The target was Endoribonuclease L-PSP from Pseudomonadota: MNTIPLPQGNYRPAKRHADIIYTAGMTPRREGVLIQHGPVANDVPLSEYREAVMLACANAIAAAHSLLMPDEIVADVLSMTVFIASRSDFTAHAQLADYASDYLLERYGSAGIGARAAVGVISLPGSSPVEIQLVVAAGKASP

The starting binder was this nanobody, numbered sequentially rather than by an antibody scheme: EVQLVESGGGVVQPGGSLRLSCVASRIIVSLRIMAWYRQTPGNQRDWLATIFTSGSIDYADSVKGRFTVSRDNAKNTVYLQMNSLRPEDTALYYCRDSSWNYWGQGTLVTVSS

Predicted structure:
Amino acid sequence: MNTIPLPQGNYRPAKRHADIIYTAGMTPRREGVLIQHGPVANDVPLSEYREAVMLACANAIAAAHSLLMPDEIVADVLSMTVFIASRSDFTAHAQLADYASDYLLERYGSAGIGARAAVGVISLPGSSPVEIQLVVAAGKASP
Amino acid sequence: EVQLVESGGGVVQPGGSLRLSCVASRIIVSLRIMAWYRQTPGNQRDWLATIFTSGSIDYADSVKGRFTVSRDNAKNTVYLQMNSLRPEDTALYYCRDSSWNYWGQGTLVTVSS
């Protein structure tokens, strides 16, 4: 399990209300350092961004996991929003976001696939190529 | 300043092999997303392979099974092993630090009889 990324401002990595956990937007930082920088280029294969997208998603999951009780799991990923720093002519948002969806599918099966938005933005903090925010439901592990 | 220096290019017959090296300065290659590209005159650079910080590797379909990327962290070097070379593999080969978009100067590979 990845360590929880430290906040880059005045906010919490995640917040819980009842069994629902909302994460902050997470960038692909490992030990405080971005592993890749954007904006997403149109002249390189999308797969070059796979690790960054997966790490941003993993960081959001780590933030959500920090608010689980010891006997709980992520029972459902309800919503994922993928913000992509891109040029105005970039059109492969869904394909790029699929690296995060595939990560969640591998980890949680069908429970990892929820509602999704993948949208382009002009810039992200620290020149990050991607930022991911999750909403998940906590539940008890099956006996 | 970051420098990526490719070497190991040369002339080889069809079916032959070459190993390219990319020696990096002022970065640690194991902490970067590193890639190999090639370019023929008048064309865009073609992506060949990417080695991620995790060590996992993606290959372009055109080279899968013939080219292998590896990394020697002690020498701060990324390698491209090219086997079963074909005339269409003739190109200038580039190493790239994809994490920060630095490019090397390239090394020429010529595949001809």

Every structure here was computed, and every verdict on binding is a prediction from a modeled interface, not a measurement.

The first design changed the binder's Ser54 to Ile, in CDR2, and the predicted consequence for complex formation was a gain. Serine had hydrogen-bonded through its backbone to the target's Glu51. Isoleucine kept that bond and also rested its side chain against the glutamate, which probably helped by burying more surface. Nearby, binder Thr50 gained a hydrogen bond to target Glu48, while binder Arg96 lost its salt bridge to that residue and binder Ser56 let go of target Arg50. This design became the incumbent, the one to build on and compare against.

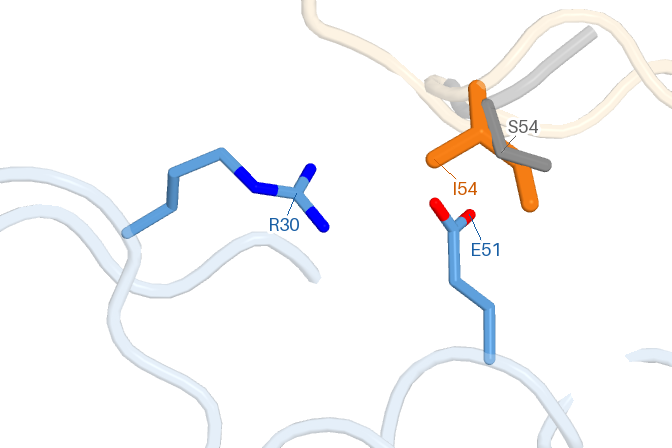
Ser54 to Ile beside target Arg30 and Glu51, with the old side chain in gray, the new one in orange and target residues in blue. Throughout, dashed lines are the polar contacts of just the one model drawn; the description keeps to bonds found in a majority of the models.

Next came Arg96 to Met with Ser99 to Asp, both in the binder's CDR3. Honestly, in the prediction this looked like a long step backward. Arg96 had only grazed target Val44 and Glu48, but Ser99 had hydrogen-bonded to the backbone of target Ile35 and, through its own backbone, to target His37. The variant could not be placed reliably on the target. Removing a positive charge and adding a negative one may have been unfavorable near a glutamate, though neither substitution was tested alone.

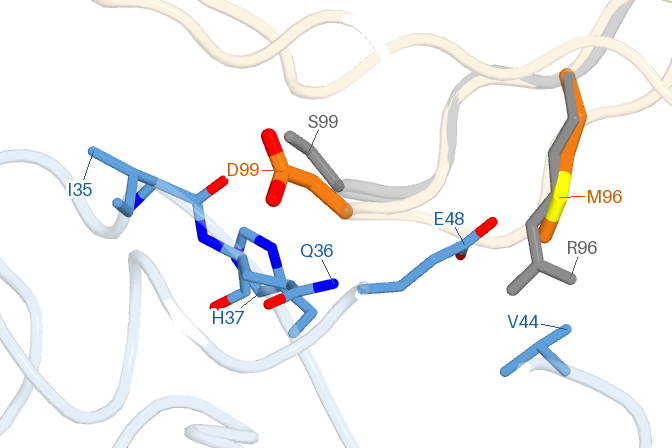
Arg96 to Met and Ser99 to Asp, overlaid on the incumbent's pose, with target Ile35, Gln36, His37, Val44 and Glu48.

The effect of binder Arg96 to Leu with Ser98 to Gly on predicted binding was strongly negative. Ser98 had offered a hydrogen bond to target Glu48, and Arg96 had lain within reach of the same carboxylate. No dependable complex emerged. Neither new residue has a polar side chain, so the pair plausibly left that charge with less support.

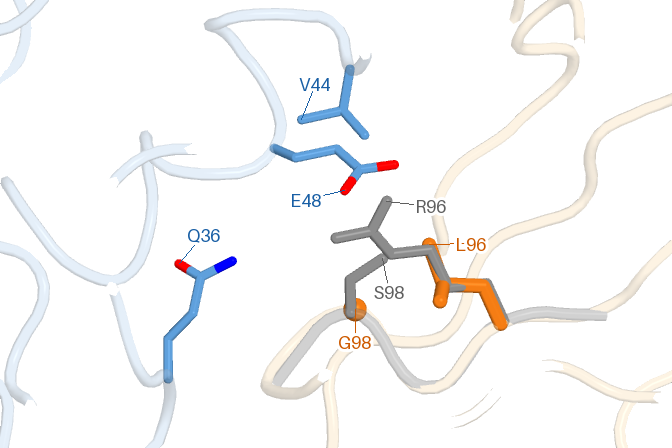
Arg96 to Leu and Ser98 to Gly, overlaid on the incumbent's pose, with target Gln36, Val44 and Glu48.

Ile33 to Val, in the binder's CDR1, was then set against the incumbent, and its predicted binding was far weaker. Isoleucine had leaned on target Gln36, and with valine the binding geometry became uncertain. Valine is only one carbon smaller, and the contacts did not explain why that cost so much in this background.

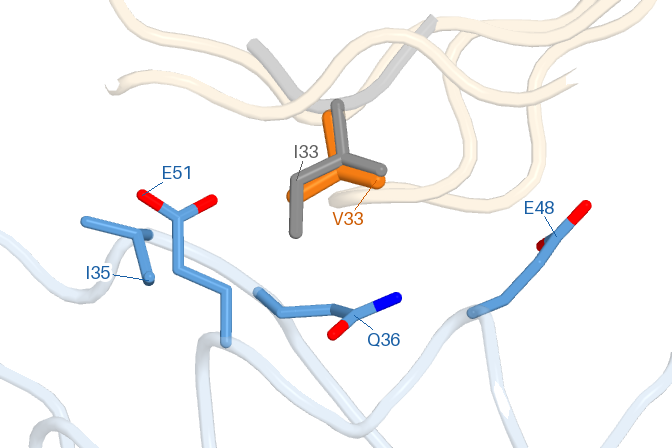
Ile33 to Val, with target Ile35, Gln36, Glu48 and Glu51.

Back in CDR3, a design combined Ser98 to Phe with Ser99 to Asn, and the computed consequence for the complex was a heavy loss. The two serines had made hydrogen bonds with target Glu48, Ile35 and His37. Phenylalanine brings a bulky ring with no hydroxyl, and asparagine has a different reach from serine. Either might have disturbed those bonds, but there was no trustworthy structure in which to check.

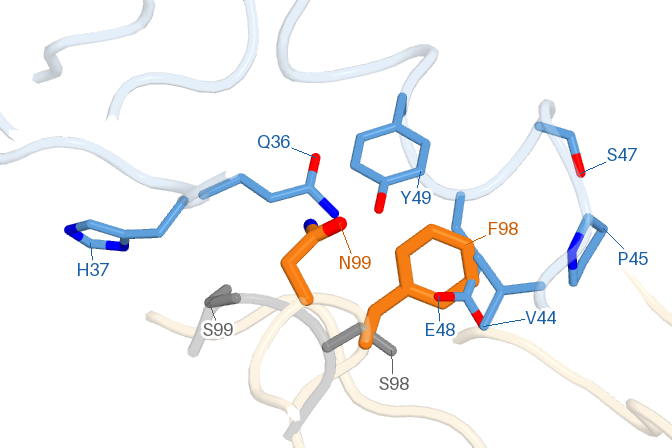
Ser98 to Phe and Ser99 to Asn, overlaid on the incumbent's pose, with target Gln36, His37, Val44, Pro45, Ser47, Glu48 and Tyr49.

Another design took binder Ile33 to Met, and frankly it looked like a major setback in the model. The branched side chain that had sat against target Gln36 became a longer, more flexible one, and the nanobody found no convincing placement. Taken with the valine result, this suggested that being hydrophobic at this position was not enough for this incumbent.

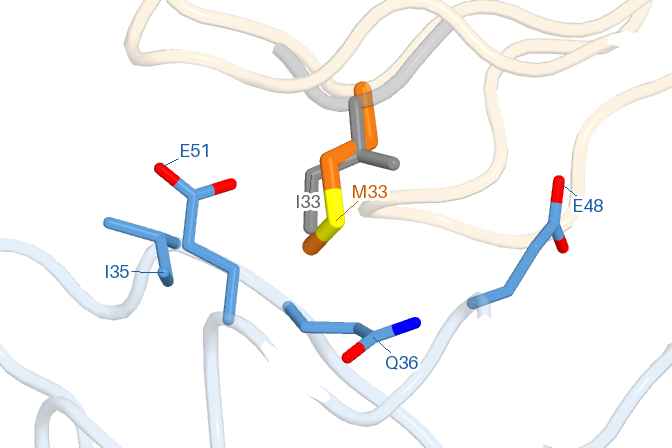
Ile33 to Met, with target Ile35, Gln36, Glu48 and Glu51.

The effect of Phe52 to Trp in CDR2, together with Ser99 to Pro in CDR3, was sharply negative for modeled binding. The ring of Phe52 had lain across target Glu48, Arg50 and Glu51, where a larger indole might not fit. Proline has neither a hydroxyl nor a backbone NH, so it could not have reproduced all of serine's bonding to target Ile35 and His37. With no reliable pose and both changes made at once, the cause stayed open.

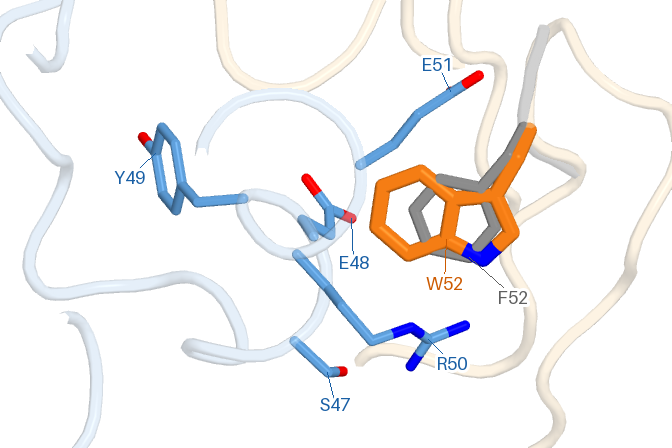
Phe52 to Trp, overlaid on the incumbent's pose, with target Ser47, Glu48, Tyr49, Arg50 and Glu51.

Ser30 to Arg with Leu31 to Phe, in the binder's CDR1, came out stronger than the incumbent in predicted binding. Neither position held a steady contact with the target, before or after. The differences appeared around target Glu48, which regained its salt bridge with binder Arg96 and lost its hydrogen bond and packing with binder Thr50. The benefit may have been indirect, and the contacts did not really account for it. Both substitutions joined Ile54 in the new incumbent.

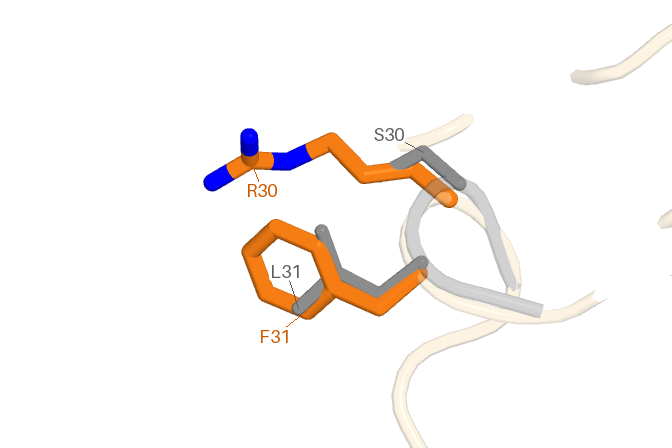
Ser30 to Arg and Leu31 to Phe, with no target residue near enough to draw.

For Ser99 to Thr with Asn101 to Leu, in CDR3, the expected consequence for complex formation was a loss. Threonine merely brushed target His37, and serine's hydrogen bonds to that residue and target Ile35 were gone. Asn101 had made glancing contact with target His37, Gly38 and Tyr49, whereas leucine held on to nothing consistently. The loop seemed to have given up polar contacts and received nothing in exchange.

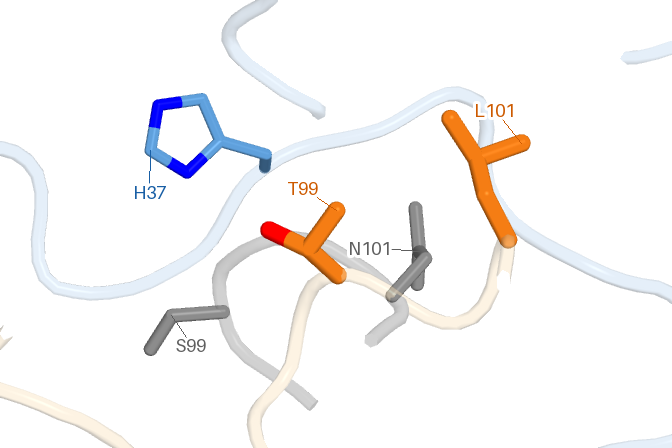
Ser99 to Thr and Asn101 to Leu beside target His37, with the earlier binder overlaid on the new pose.

Then came Trp100 to Arg in the same binder loop, which honestly looked like a step backward in the prediction. Both side chains lay against target His37, so the contact itself survived. Perhaps the broad, rigid indole made a better partner for the histidine ring than a flexible, charged chain did.

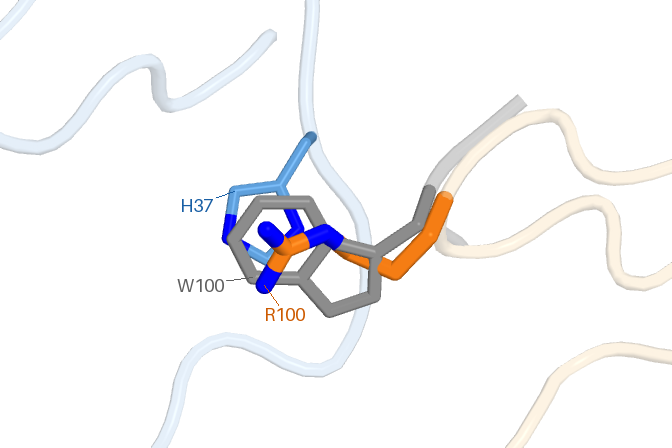
Trp100 to Arg, with target His37.

The effect of Ser99 to Arg, also in CDR3, on predicted binding was positive. Arginine gave up serine's hydrogen bonds to target Ile35 and His37 and settled against the histidine instead, while binder Trp100 lost its contact there. Binder Tyr37 and Ser98 also lost their hydrogen bonds to target Glu48. In return, CDR1 engaged: binder Phe31 met target Glu31, and binder Arg32 bonded to the backbone of target Leu34 and pressed against target Ile35. The gain may therefore have come from a reseating of the nanobody as much as from the arginine's own contact. Arg99 was carried forward.

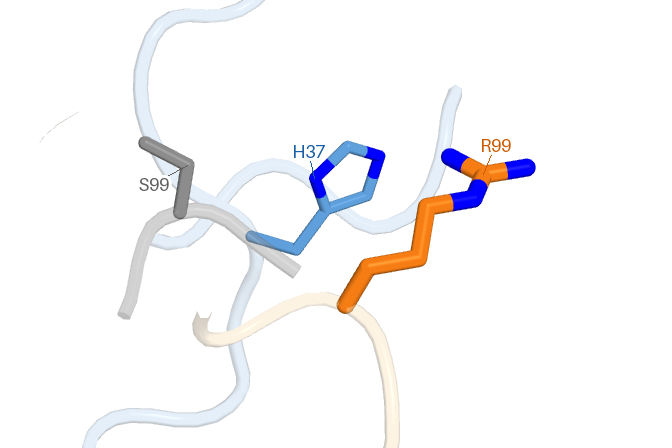
Ser99 to Arg beside target His37, with the earlier binder overlaid on the new pose.

The next design paired Phe31 to Leu, restoring the binder's original residue, with Ile33 to Val. Against the incumbent, its modeled binding was stronger. Leucine kept phenylalanine's contacts with target Glu31 and target Val33 and also reached target Arg30, while the binder's own Arg30 formed a salt bridge with target Glu31. The new valine did what isoleucine had been doing by then, pairing its backbone with that of target Ile35 and nestling against target Ile35 and Gln36.

So a substitution that had been very costly earlier was now part of an improvement. With CDR1 more fully engaged, the smaller side chain may have become tolerable, although the pair did not reveal which change supplied the gain. Both passed into the incumbent.

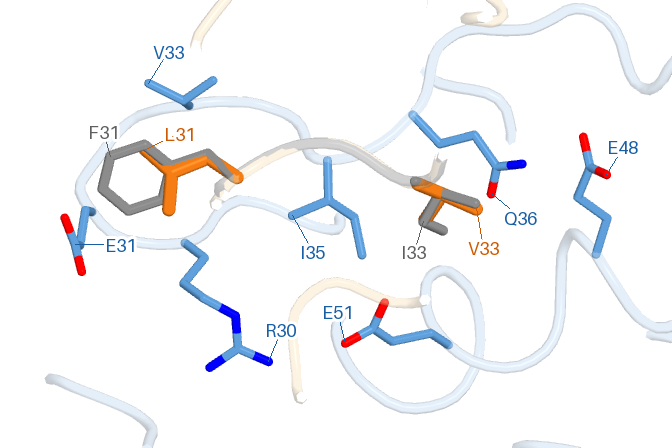
Phe31 to Leu and Ile33 to Val, with target Arg30, Glu31, Val33, Ile35, Gln36, Glu48 and Glu51.

For Ser98 to Asp, in CDR3, the predicted consequence for the complex was a severe loss. By this point the serine was hydrogen-bonded to the backbone of target His37, and with aspartate no credible bound arrangement appeared. A carboxylate cannot donate a hydrogen bond as a hydroxyl can, and it may also have been repelled by nearby target Glu48.

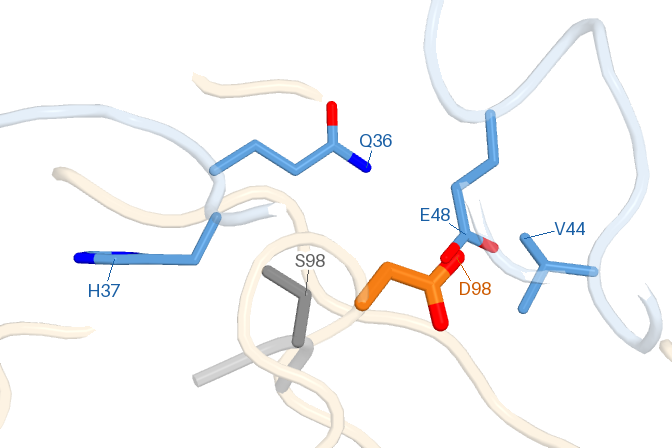
Ser98 to Asp, overlaid on the incumbent's pose, with target Gln36, His37, Val44 and Glu48.

Binder Val33 to Thr with Phe52 to Leu looked, to be honest, like a big step backward in the model. Threonine put a hydroxyl where valine had offered a methyl group beside target Ile35 and Gln36. Leucine removed the flat ring that had covered target Glu48, Arg50 and Glu51. Either could have spoiled the packing, but the complex was too uncertain to tell.

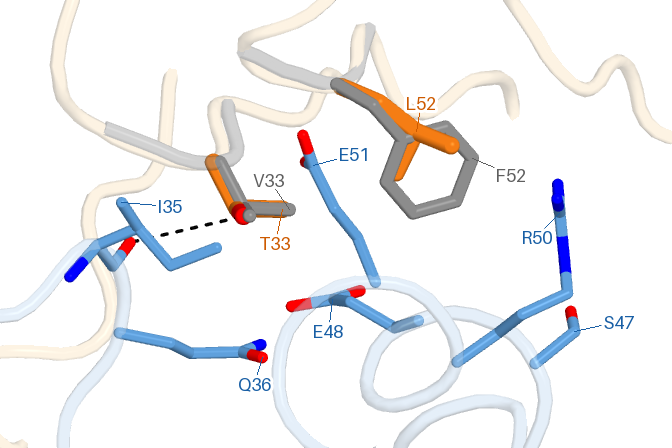
Val33 to Thr and Phe52 to Leu, with target Ile35, Gln36, Ser47, Glu48, Arg50 and Glu51.

The effect of Leu31 to Phe in CDR1, with Ile54 to Tyr in CDR2, was strongly negative for computed binding. Tyrosine kept the contacts with target Glu51 and added one with target Arg30, while phenylalanine stayed against target Arg30 and Glu31 but lost target Val33. The binder's Arg30 lost its salt bridge to target Glu31 and ended up near the target's Arg30. The larger rings may thus have turned an attraction into a repulsion. Phe31 had been present in earlier incumbents, so it was not prohibitive in every setting.

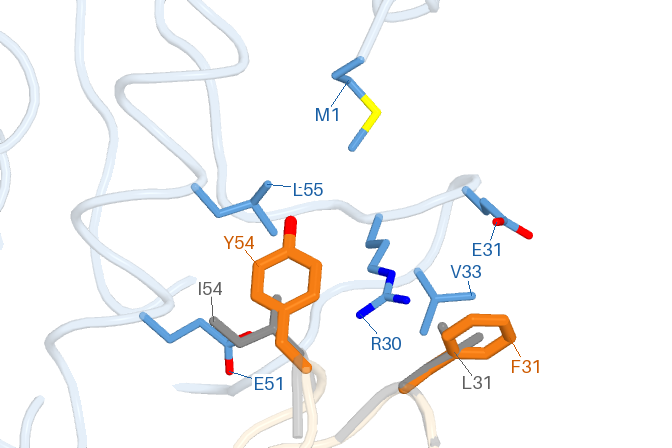
Leu31 to Phe and Ile54 to Tyr, with target Met1, Arg30, Glu31, Val33, Glu51 and Leu55.

Binder Ile54 to Val, set against the incumbent, was about equivalent in predicted binding. Valine preserved both the backbone hydrogen bond and the packing with target Glu51, which suggested that isoleucine's extra carbon added little. The incumbent kept Ile54.

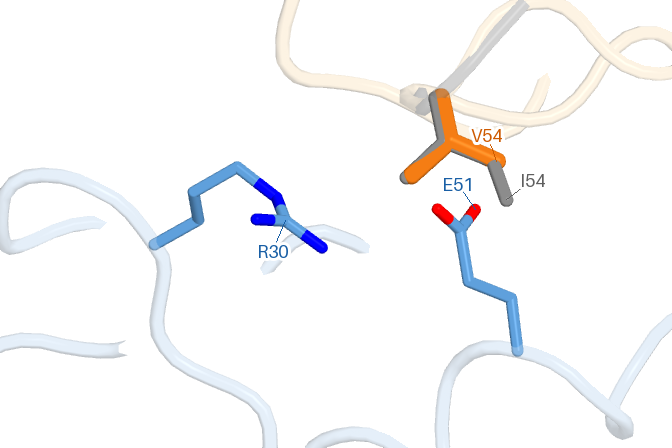
Ile54 to Val, with target Arg30 and Glu51.

The best design overall differed from the start by Ser30 to Arg, Ile33 to Val, Ser54 to Ile and Ser99 to Arg. It was predicted to bind far better than the starting nanobody, with a confidently modeled interface, and its sequence was: EVQLVESGGGVVQPGGSLRLSCVASRIIVRLRVMAWYRQTPGNQRDWLATIFTIGSIDYADSVKGRFTVSRDNAKNTVYLQMNSLRPEDTALYYCRDSRWNYWGQGTLVTVSS

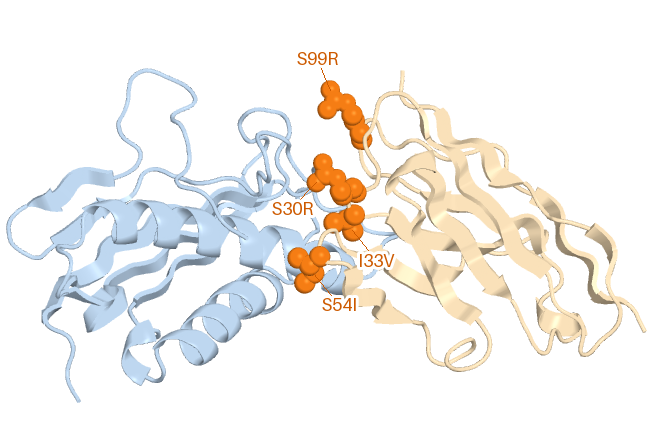
The whole final complex, with the target in pale blue, the binder in pale orange and the side chains that differ from the start as orange spheres.

What, then, did this target want from a binder? On its helix, the predictions favored polar partners for the charged side chains, with packing alongside. Target Glu48 took a salt bridge from binder Arg96 and hydrogen bonds from binder Tyr37 and Thr50. Binder Asp58 paired with target Arg50, and binder Thr53 bonded to target Arg30 and Glu51. The favored packing came from a phenylalanine at binder position 52 and a branched aliphatic residue, isoleucine or valine, at 54, with framework Trp47 resting on target Pro45.

Along the target's loop from Arg30 to His37, the predictions favored a closely engaged CDR1. That meant binder Arg30 facing target Glu31, leucine at binder position 31, binder Arg32 bonding to the target's backbone, and a branched hydrophobic residue at binder position 33, where valine served only in the later background. In CDR3, they favored a small hydroxyl-bearing serine at 98 and an arginine at 99 lying against target His37.

The predictions went against designs that put acidic residues at binder positions 98 or 99, replaced binder Arg96 or Phe52, or brought the two chains' Arg30 residues together, although most of that evidence came from paired substitutions. Methionine at binder position 33 and arginine at 100 were each disfavored on their own, in the backgrounds where they were tried.